# Changes to a minibinder against a cupin domain

The target was a cupin type-2 domain-containing protein from Actinomycetes.

Target sequence: MAISETQIDNGIFRVTKWVIEPGGAIPMHRHEFEYVVVPLVNDTMYVTNADGSEIAAELRIGQSYTRPAGAEHTVANRGTATIVFVETEKLS

Starting binder: SMERLRRQIRSNRAWLERTAAAARRQGGEEGRRVQREASDLMRDLAKAKNREEFRRIFRKVDAMQPF

The predicted pose of the binder on its target:
């Protein structure tokens, strides 16, 4: 199971906290805006693009990164620990 | 839509420019690899003429793991 909580949505930034339980996944979704990922755990998540290609994305606490707009993918937790990160989208 | 595509092109170009600059500043073998990869994709993006070519480039950008 994956749960989201939108914490801020002020027309400039939208901040969403994601929690993915072991074996859970965020279903296919498209990122309409450039975003920052802020990991809150050390772990690996599996990002599967719409064309079936897959990346093992490493998450490290305190090591945030950005991604451009337009990606469409699922995000899976195939491990035994809960994955937690915050996404901040630049809306404008 | 054309609006969505234009936003995605703009976002990817800006992201690649910033990534190349950061890679150049970092230096080393990894910095040079990322800089070359970003530069190649920026060139491809500038030459793309249709939705299918853009989509192919976006997937390569999505697969980048800079640093």
């Amino acid at each position: 199971m994956a749960i989201s909580e939108t914490q801020i949505d002020n027309g400039i930034f939208r901040v969403t906290k994601w929690v993915i339980e072991p074996g859970g996944a965020i279903p296919m979704h498209r990122h309409e805006f450039e975003y920052v990922v802020v990991p809150l755990v050390n772990d690996t998540m599996y990002v599967t693009n719409a064309d079936g290609s897959e990346i093992a994305a490493e998450l490290r606490i305190g090591q945030s990164y950005t991604r451009p707009a337009g990606a469409e993918h699922t995000v899976a937790n195939r491990g035994t620990a809960t994955i937690v990160f915050v996404e901040t989208e630049k809306l404008s | 839509s054309m609006e969505r595509l234009r936003r995605q092109i703009r976002s990817n170009r800006a992201w690649l420019e910033r990534t190349a600059a950061a890679a150049r500043r970092q230096g080393g073998e990894e910095g040079r690899r990322v800089q070359r990869e970003a530069s190649d994709l920026m060139r491809d993006l500038a030459k793309a003429k249709n939705r299918e070519e853009f989509r192919r480039i976006f997937r390569k950008v999505d697969a980048m793991q800079p640093f």

All structures and binding changes were computed predictions for each variant, and none was measured.

## Candidate 1: W15->D and Q65->Y

In the binder's first helix, W15 hydrogen-bonded to the backbone and side chain of target T66 and lay against T66, R67 and P68. Binder loop residue Q65 only grazed target A56. With both changed, predicted binding was far weaker, and the starting binder remained the working design. No reliable pose emerged. Aspartate probably could not replace the broad indole surface, although the loop change may also have contributed.

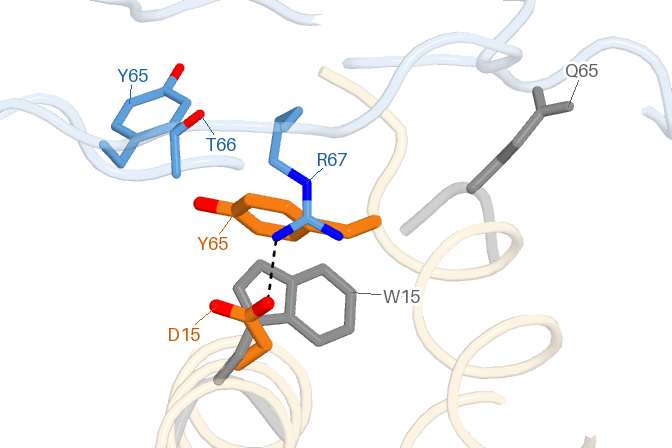
W15->D and Q65->Y near target Y65, T66 and R67, with the old binder overlaid on the new pose, old side chains gray, new ones orange and target residues blue. Each close-up shows one of several predicted models, with close polar atoms joined by dashes; the text goes by what most predictions agree on, which may be fewer bonds.

## Candidate 2: W15->L and R59->Y

Leucine replaced the tryptophan covering target T66 to P68, and tyrosine replaced R59, a third-helix residue salt-bridged to target D51. The candidate ranked far lower and was dropped. Its placement was uncertain, but leucine lacks the indole's hydrogen-bond donor and tyrosine lacks arginine's charge, so either loss could have mattered.

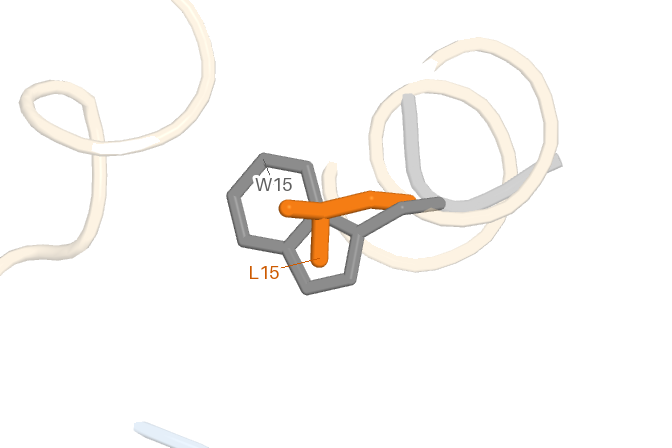
W15->L, with the old binder overlaid on the new pose and no target residue close enough to draw.

## Candidate 3: S11->V, R18->I and R59->H

Binder S11 rested on target A69 and hydrogen-bonded to its backbone, while R18 and R59 formed salt bridges with target E34 and D51. The modelled interaction became much weaker, leaving the working design unchanged. No dependable complex was predicted. Removing a hydroxyl and two positive charges at once plausibly cost too much polar recognition.

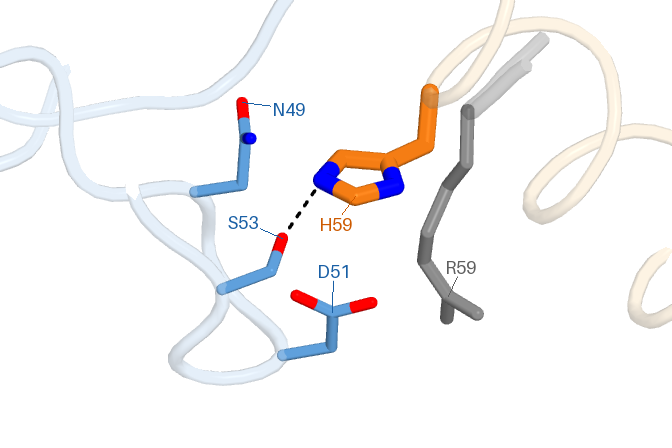
R59->H beside target N49, D51 and S53.

## Candidate 4: N12->T and R59->K

Binder N12 leaned on target P68, and R59 paired with target D51. Changing both was predicted to be neutral, and neither change was kept. K59 preserved the salt bridge, suggesting that either cation could serve, while T12 only brushed target P68 and A69. Binder P66 gained contact with target Y65, perhaps offsetting the lost backbone hydrogen bonds from binder D62 and M64 to target R67.

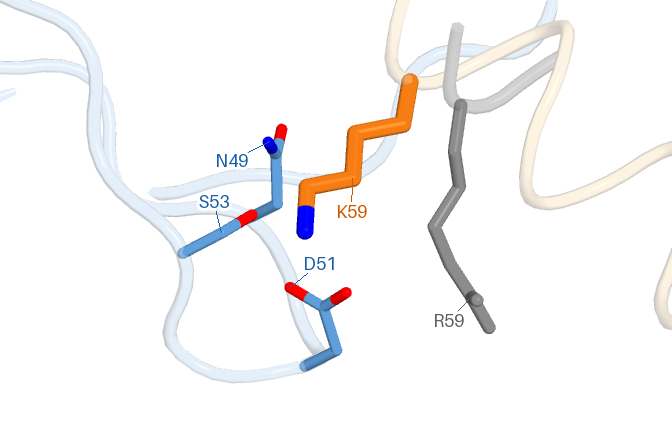
R59->K beside target N49, D51 and S53.

## Candidate 5: Q8->V

First-helix residue Q8 touched target G70 and hydrogen-bonded to its backbone. Predicted affinity increased with valine, and this became the working design.

V8 sat against target A69 and G70. Binder R7 and D62 gained hydrogen bonds to the backbones of target E32 and E72, respectively, while binder R4 stopped packing against target R30 and R59 lost its salt bridge. A shorter side chain may have let the helix settle better against the small target residues.

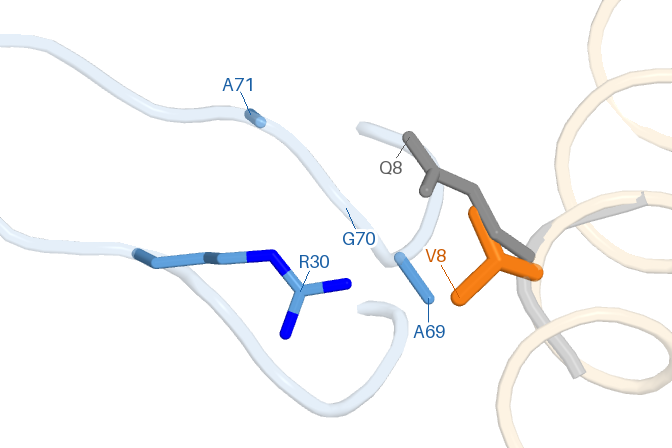
Q8->V among target R30, A69, G70 and A71.

## Candidate 6: R7->P and M64->R

Binder R7 held target E32 through a salt bridge and a hydrogen bond to its backbone, and also touched target F33. The backbone of binder M64 bonded to target R67. The pair was predicted to be strongly deleterious and was discarded. No pose could be trusted. Proline, lacking an amide hydrogen, may have distorted the first helix, and the new arginine may have repelled target R67.

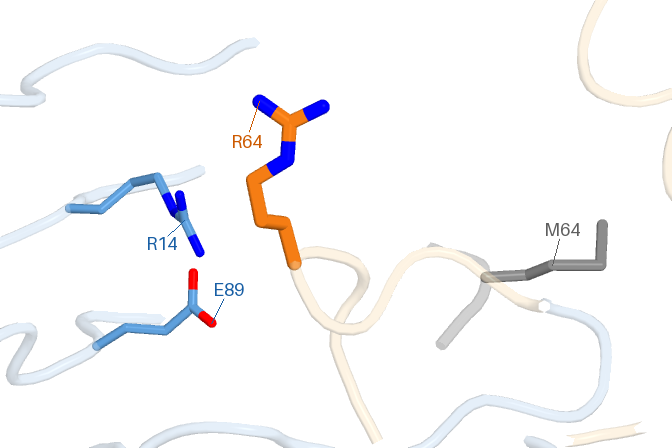
M64->R near target R14 and E89, with the old binder overlaid on the new pose.

## Candidate 7: S11->F, D62->H and P66->D

In the working design, S11 hydrogen-bonded to both target E34 and the A69 backbone. Binder D62 engaged target R67, A71 and E72, whereas P66 only skimmed R67. Predicted binding was much weaker, and the changes were set aside. With no settled pose, the cause remained open, though a phenyl ring seemed a poor match for serine's small polar site.

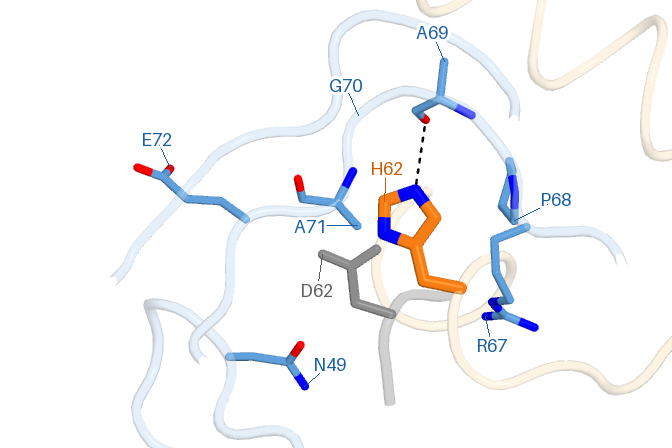
D62->H beside target N49 and the stretch from R67 to E72.

## Candidate 8: S11->I

This change alone replaced the binder serine that linked target E34 and A69. Predicted affinity decreased sharply, so serine stayed. The binder could no longer be placed with confidence. Isoleucine adds branched bulk and has no hydroxyl, so crowding, lost hydrogen bonds or both were the likely cause.

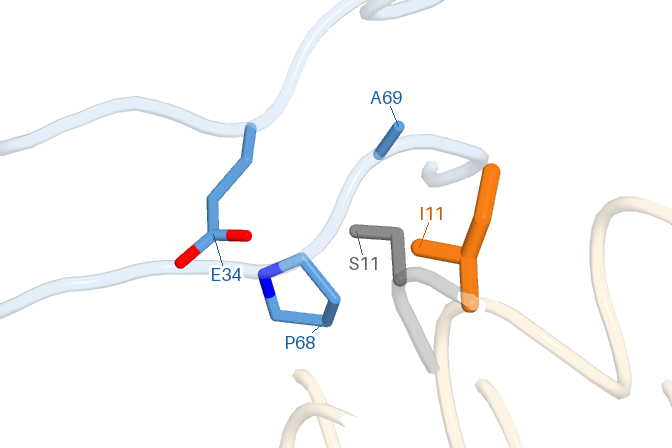
S11->I beside target E34, P68 and A69.

## Candidate 9: P66->A

Binder loop residue P66 made only glancing contact with target R67. The alanine candidate ranked lower and was not retained. A66 touched R67 just as lightly, but neighbouring binder Q65 lost a hydrogen bond to the backbone of target A56. Proline's ring restricts the main chain, so its value probably lay in shaping the loop.

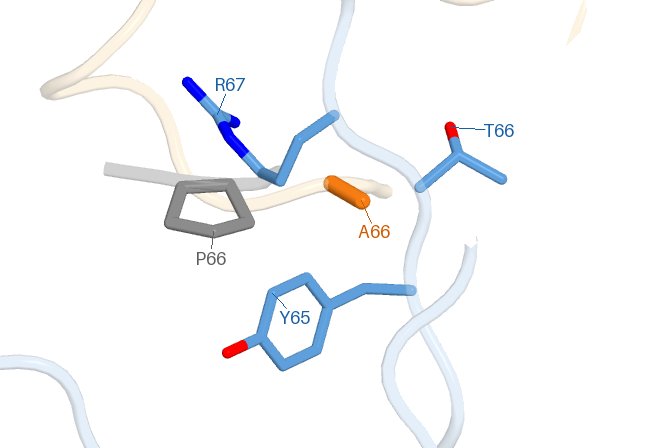
P66->A near target Y65, T66 and R67.

## Candidate 10: S11->K and R59->N

Lysine replaced the serine bonded to target E34 and A69, and asparagine replaced R59, which rested against target D51. The modelled interaction got far weaker, and the working design stood. No credible pose was found. Although lysine could in principle pair with E34, its length probably did not suit the site; the asparagine's share was unknown.

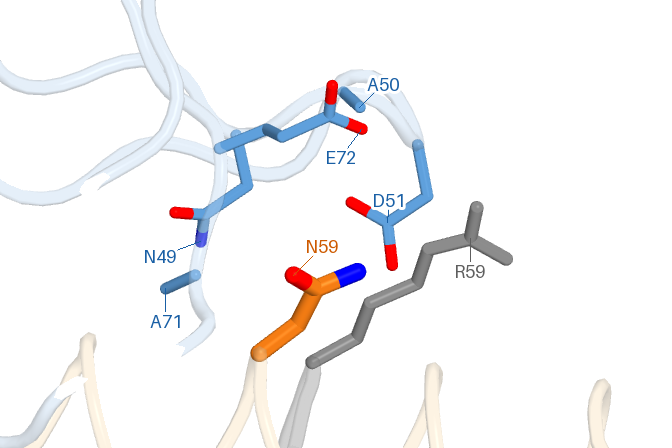
R59->N among target N49, A50, D51, A71 and E72.

## Candidate 11: W15->N, R59->K and P66->V

Binder W15 spanned target T66 to P68, R59 touched target D51, and P66 lay at the edge of target R67. Together the changes were predicted to be highly deleterious, and none was carried forward. The bound arrangement was unresolved. Since lysine at 59 had been tolerated in candidate 4, losing the indole or the proline was the likelier explanation.

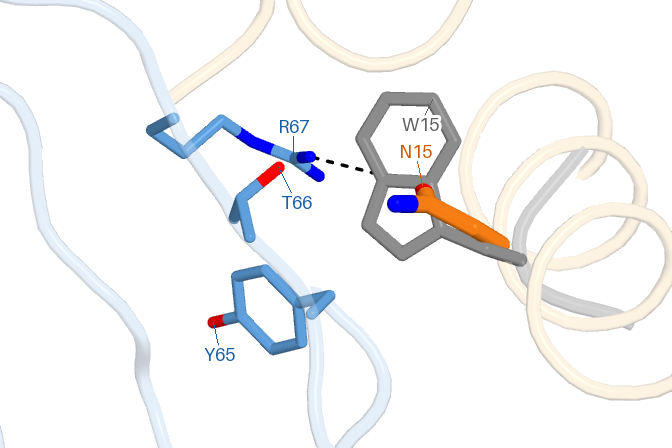
W15->N near target Y65, T66 and R67, with the old binder overlaid on the new pose.

## Candidate 12: R4->E, S11->K and P66->E

Binder R4 formed a salt bridge with target E32 but also lay near the like charge of target R30. S11 bonded to target E34 and A69, and P66 grazed target R67. This candidate ranked far below the working design and was dropped. It had no convincing pose. Any relief of repulsion at R30 was presumably outweighed by placing an acid near E32 or by losing the serine and proline.

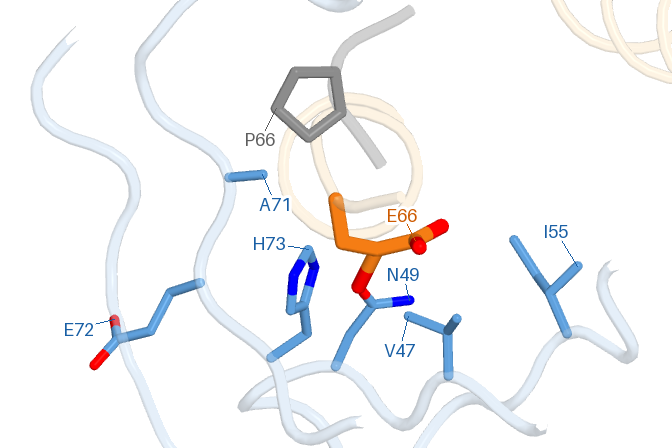
P66->E near target V47, N49, I55, A71, E72 and H73, with the old binder overlaid on the new pose.

## Candidate 13: S11->M and M64->N

Methionine took the place of the serine beside target E34 and A69, and asparagine replaced M64, whose backbone bonded to target R67. Predicted affinity decreased greatly, and neither change was kept. The docking was again uncertain. The result suggested that even flexible bulk was unwelcome at binder position 11, although the two changes were not separated.

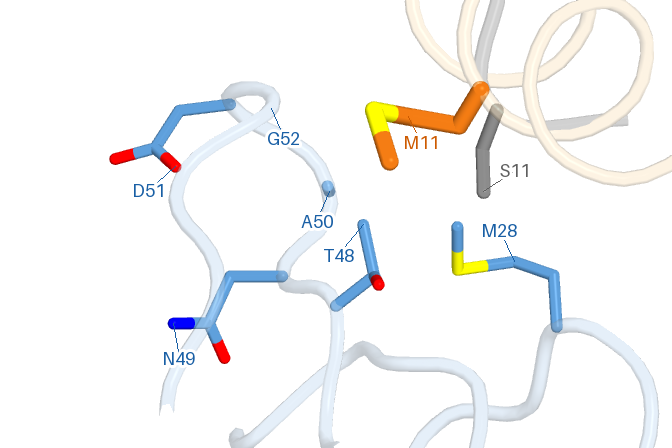
S11->M near target M28 and T48 to G52, with the old binder overlaid on the new pose.

## Candidate 14: Q65->M

In the working design, Q65 lay against target I55 and hydrogen-bonded to the A56 backbone. Predicted binding was weaker with methionine, so glutamine remained.

M65 contacted target A57 and Y65 instead. Binder R59 and D62 gained salt bridges to target D51 and R67, but R7 lost its bond to the target E32 backbone, and V8 and D62 lost packing against target A69 and A71. The new loop contacts may have shifted the binder at the expense of its fit elsewhere.

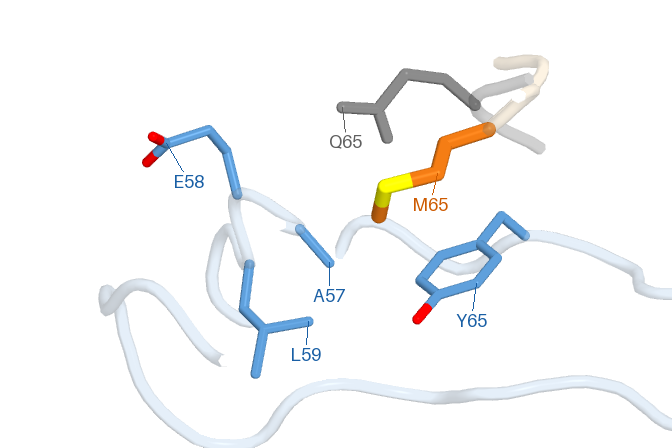
Q65->M near target A57, E58, L59 and Y65, with the old binder overlaid on the new pose.

## Candidate 15: N12->Q and A63->N

Binder N12 touched target P68 and bonded to the A69 backbone, while third-helix residue A63 scarcely reached target N49, S53 and I55. The modelled interaction got stronger, and both changes entered the working design.

Q12 kept the same contacts. N63 hydrogen-bonded to target N49 and S53 and rested on I55. Binder R59 gained contact with target N49 and regained its D51 salt bridge, although D62 lost its bond to target E72 and binder R55 approached the like-charged target R30. An amide able to reach this polar patch was a plausible source of the gain, but neither change was tried alone.

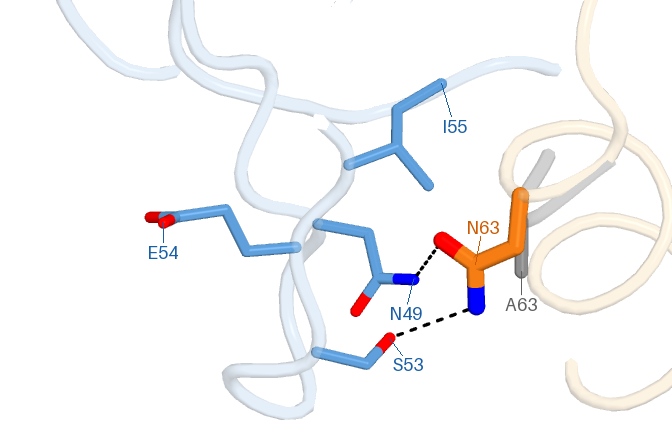
A63->N beside target N49, S53, E54 and I55.

## Candidate 16: A22->K and E37->Q

Neither A22 in the binder's first helix nor E37 in its second had a persistent target contact. The pair was predicted to be beneficial and was carried forward. The new residues had no lasting contacts either. Binder P66 gained packing against target A57, while D62 lost its backbone hydrogen bond and salt bridge to target R67. These contacts did not explain the gain; the more positive net charge was one possibility.

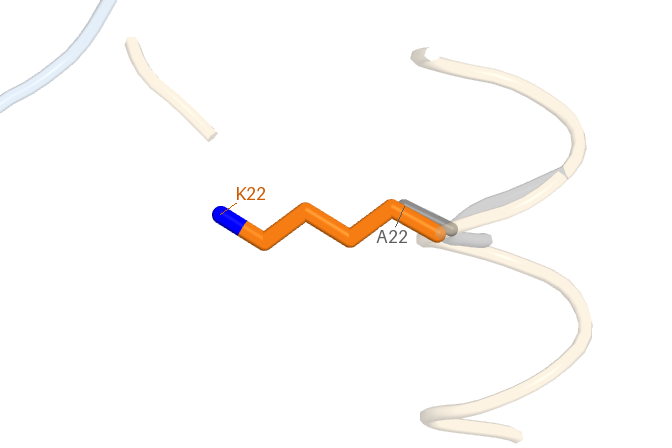
A22->K, with no target residue close enough to draw.

## Candidate 17: V8->S

Binder V8 rested on target A69. With serine, predicted affinity was essentially unchanged, and valine was retained. S8 only brushed target A69 and G70. Binder F58 gained contact with target G70, while D62 and P66 lost packing against target A71 and A57. Taken with candidate 5, this suggested that compactness mattered more than hydrophobicity at position 8.

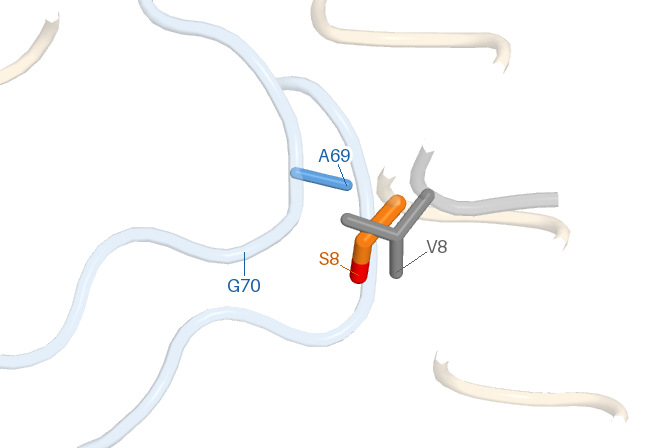
V8->S beside target A69 and G70.

## Candidate 18: R7->H, M64->E and Q65->F

Binder R7 and Q65 hydrogen-bonded to the backbones of target E32 and A56, respectively, and the M64 backbone bonded to target R67. The candidate ranked higher and became the working design.

H7 preserved the bond to target E32. E64 had no stable target contact, and the F65 backbone took over the bond to target R67. Binder D62 gained packing and a backbone hydrogen bond with target N49, R59 exchanged packing against target N49 and D51 for A50, and V61 lost its packing against target P68. The end of the binder appeared to have reseated itself. That might explain why replacing Q65 fared differently here than in candidate 14, though no single change could be credited.

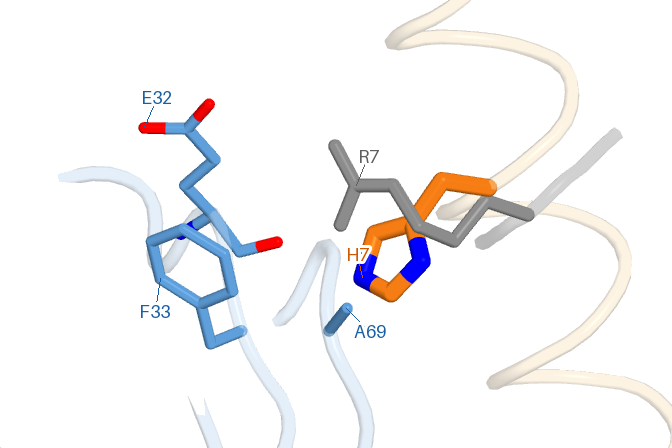
R7->H beside target E32, F33 and A69.

## The resulting design

Candidate 18 was the best overall, with far stronger predicted binding than the start and a confidently modelled interface. It carried R7->H, Q8->V, N12->Q, A22->K, E37->Q, A63->N, M64->E and Q65->F.

Final binder: SMERLRHVIRSQRAWLERTAAKARRQGGEEGRRVQRQASDLMRDLAKAKNREEFRRIFRKVDNEFPF

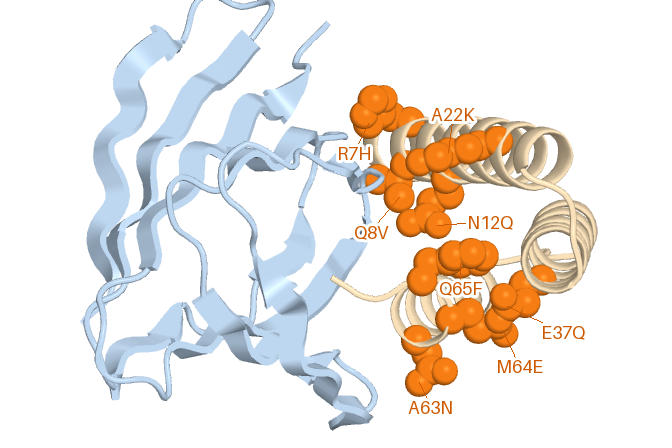
The whole final complex, with the target pale blue, the binder pale orange and side chains that differ from the start as orange spheres.

## What the target wants from a binder

The predictions favored a first helix fitted closely against target T66 to G70. This meant a compact residue at binder position 8, serine at 11, an amide at 12, and tryptophan at 15 for both broad packing and hydrogen bonding. Binder R4 and R18 complemented target E32 and E34, and either arginine or histidine at 7 could bond to the E32 backbone.

In the third helix, the favored design used D62 against target N49, R67, A71 and E72, and N63 to hydrogen-bond with target D51 and S53. Its tail combined backbone hydrogen bonds with nonpolar packing: F65 bonded to target R67, P66 rested on target I55, and F67 covered target V47, A57 and Y65.

The predictions argued most clearly against larger residues at binder position 11. Every candidate with one ranked far lower, though only isoleucine was tried alone. Replacing W15 or putting proline at 7 was also disfavored, always alongside other changes, while P66->A and Q65->M each weakened predicted binding on their own.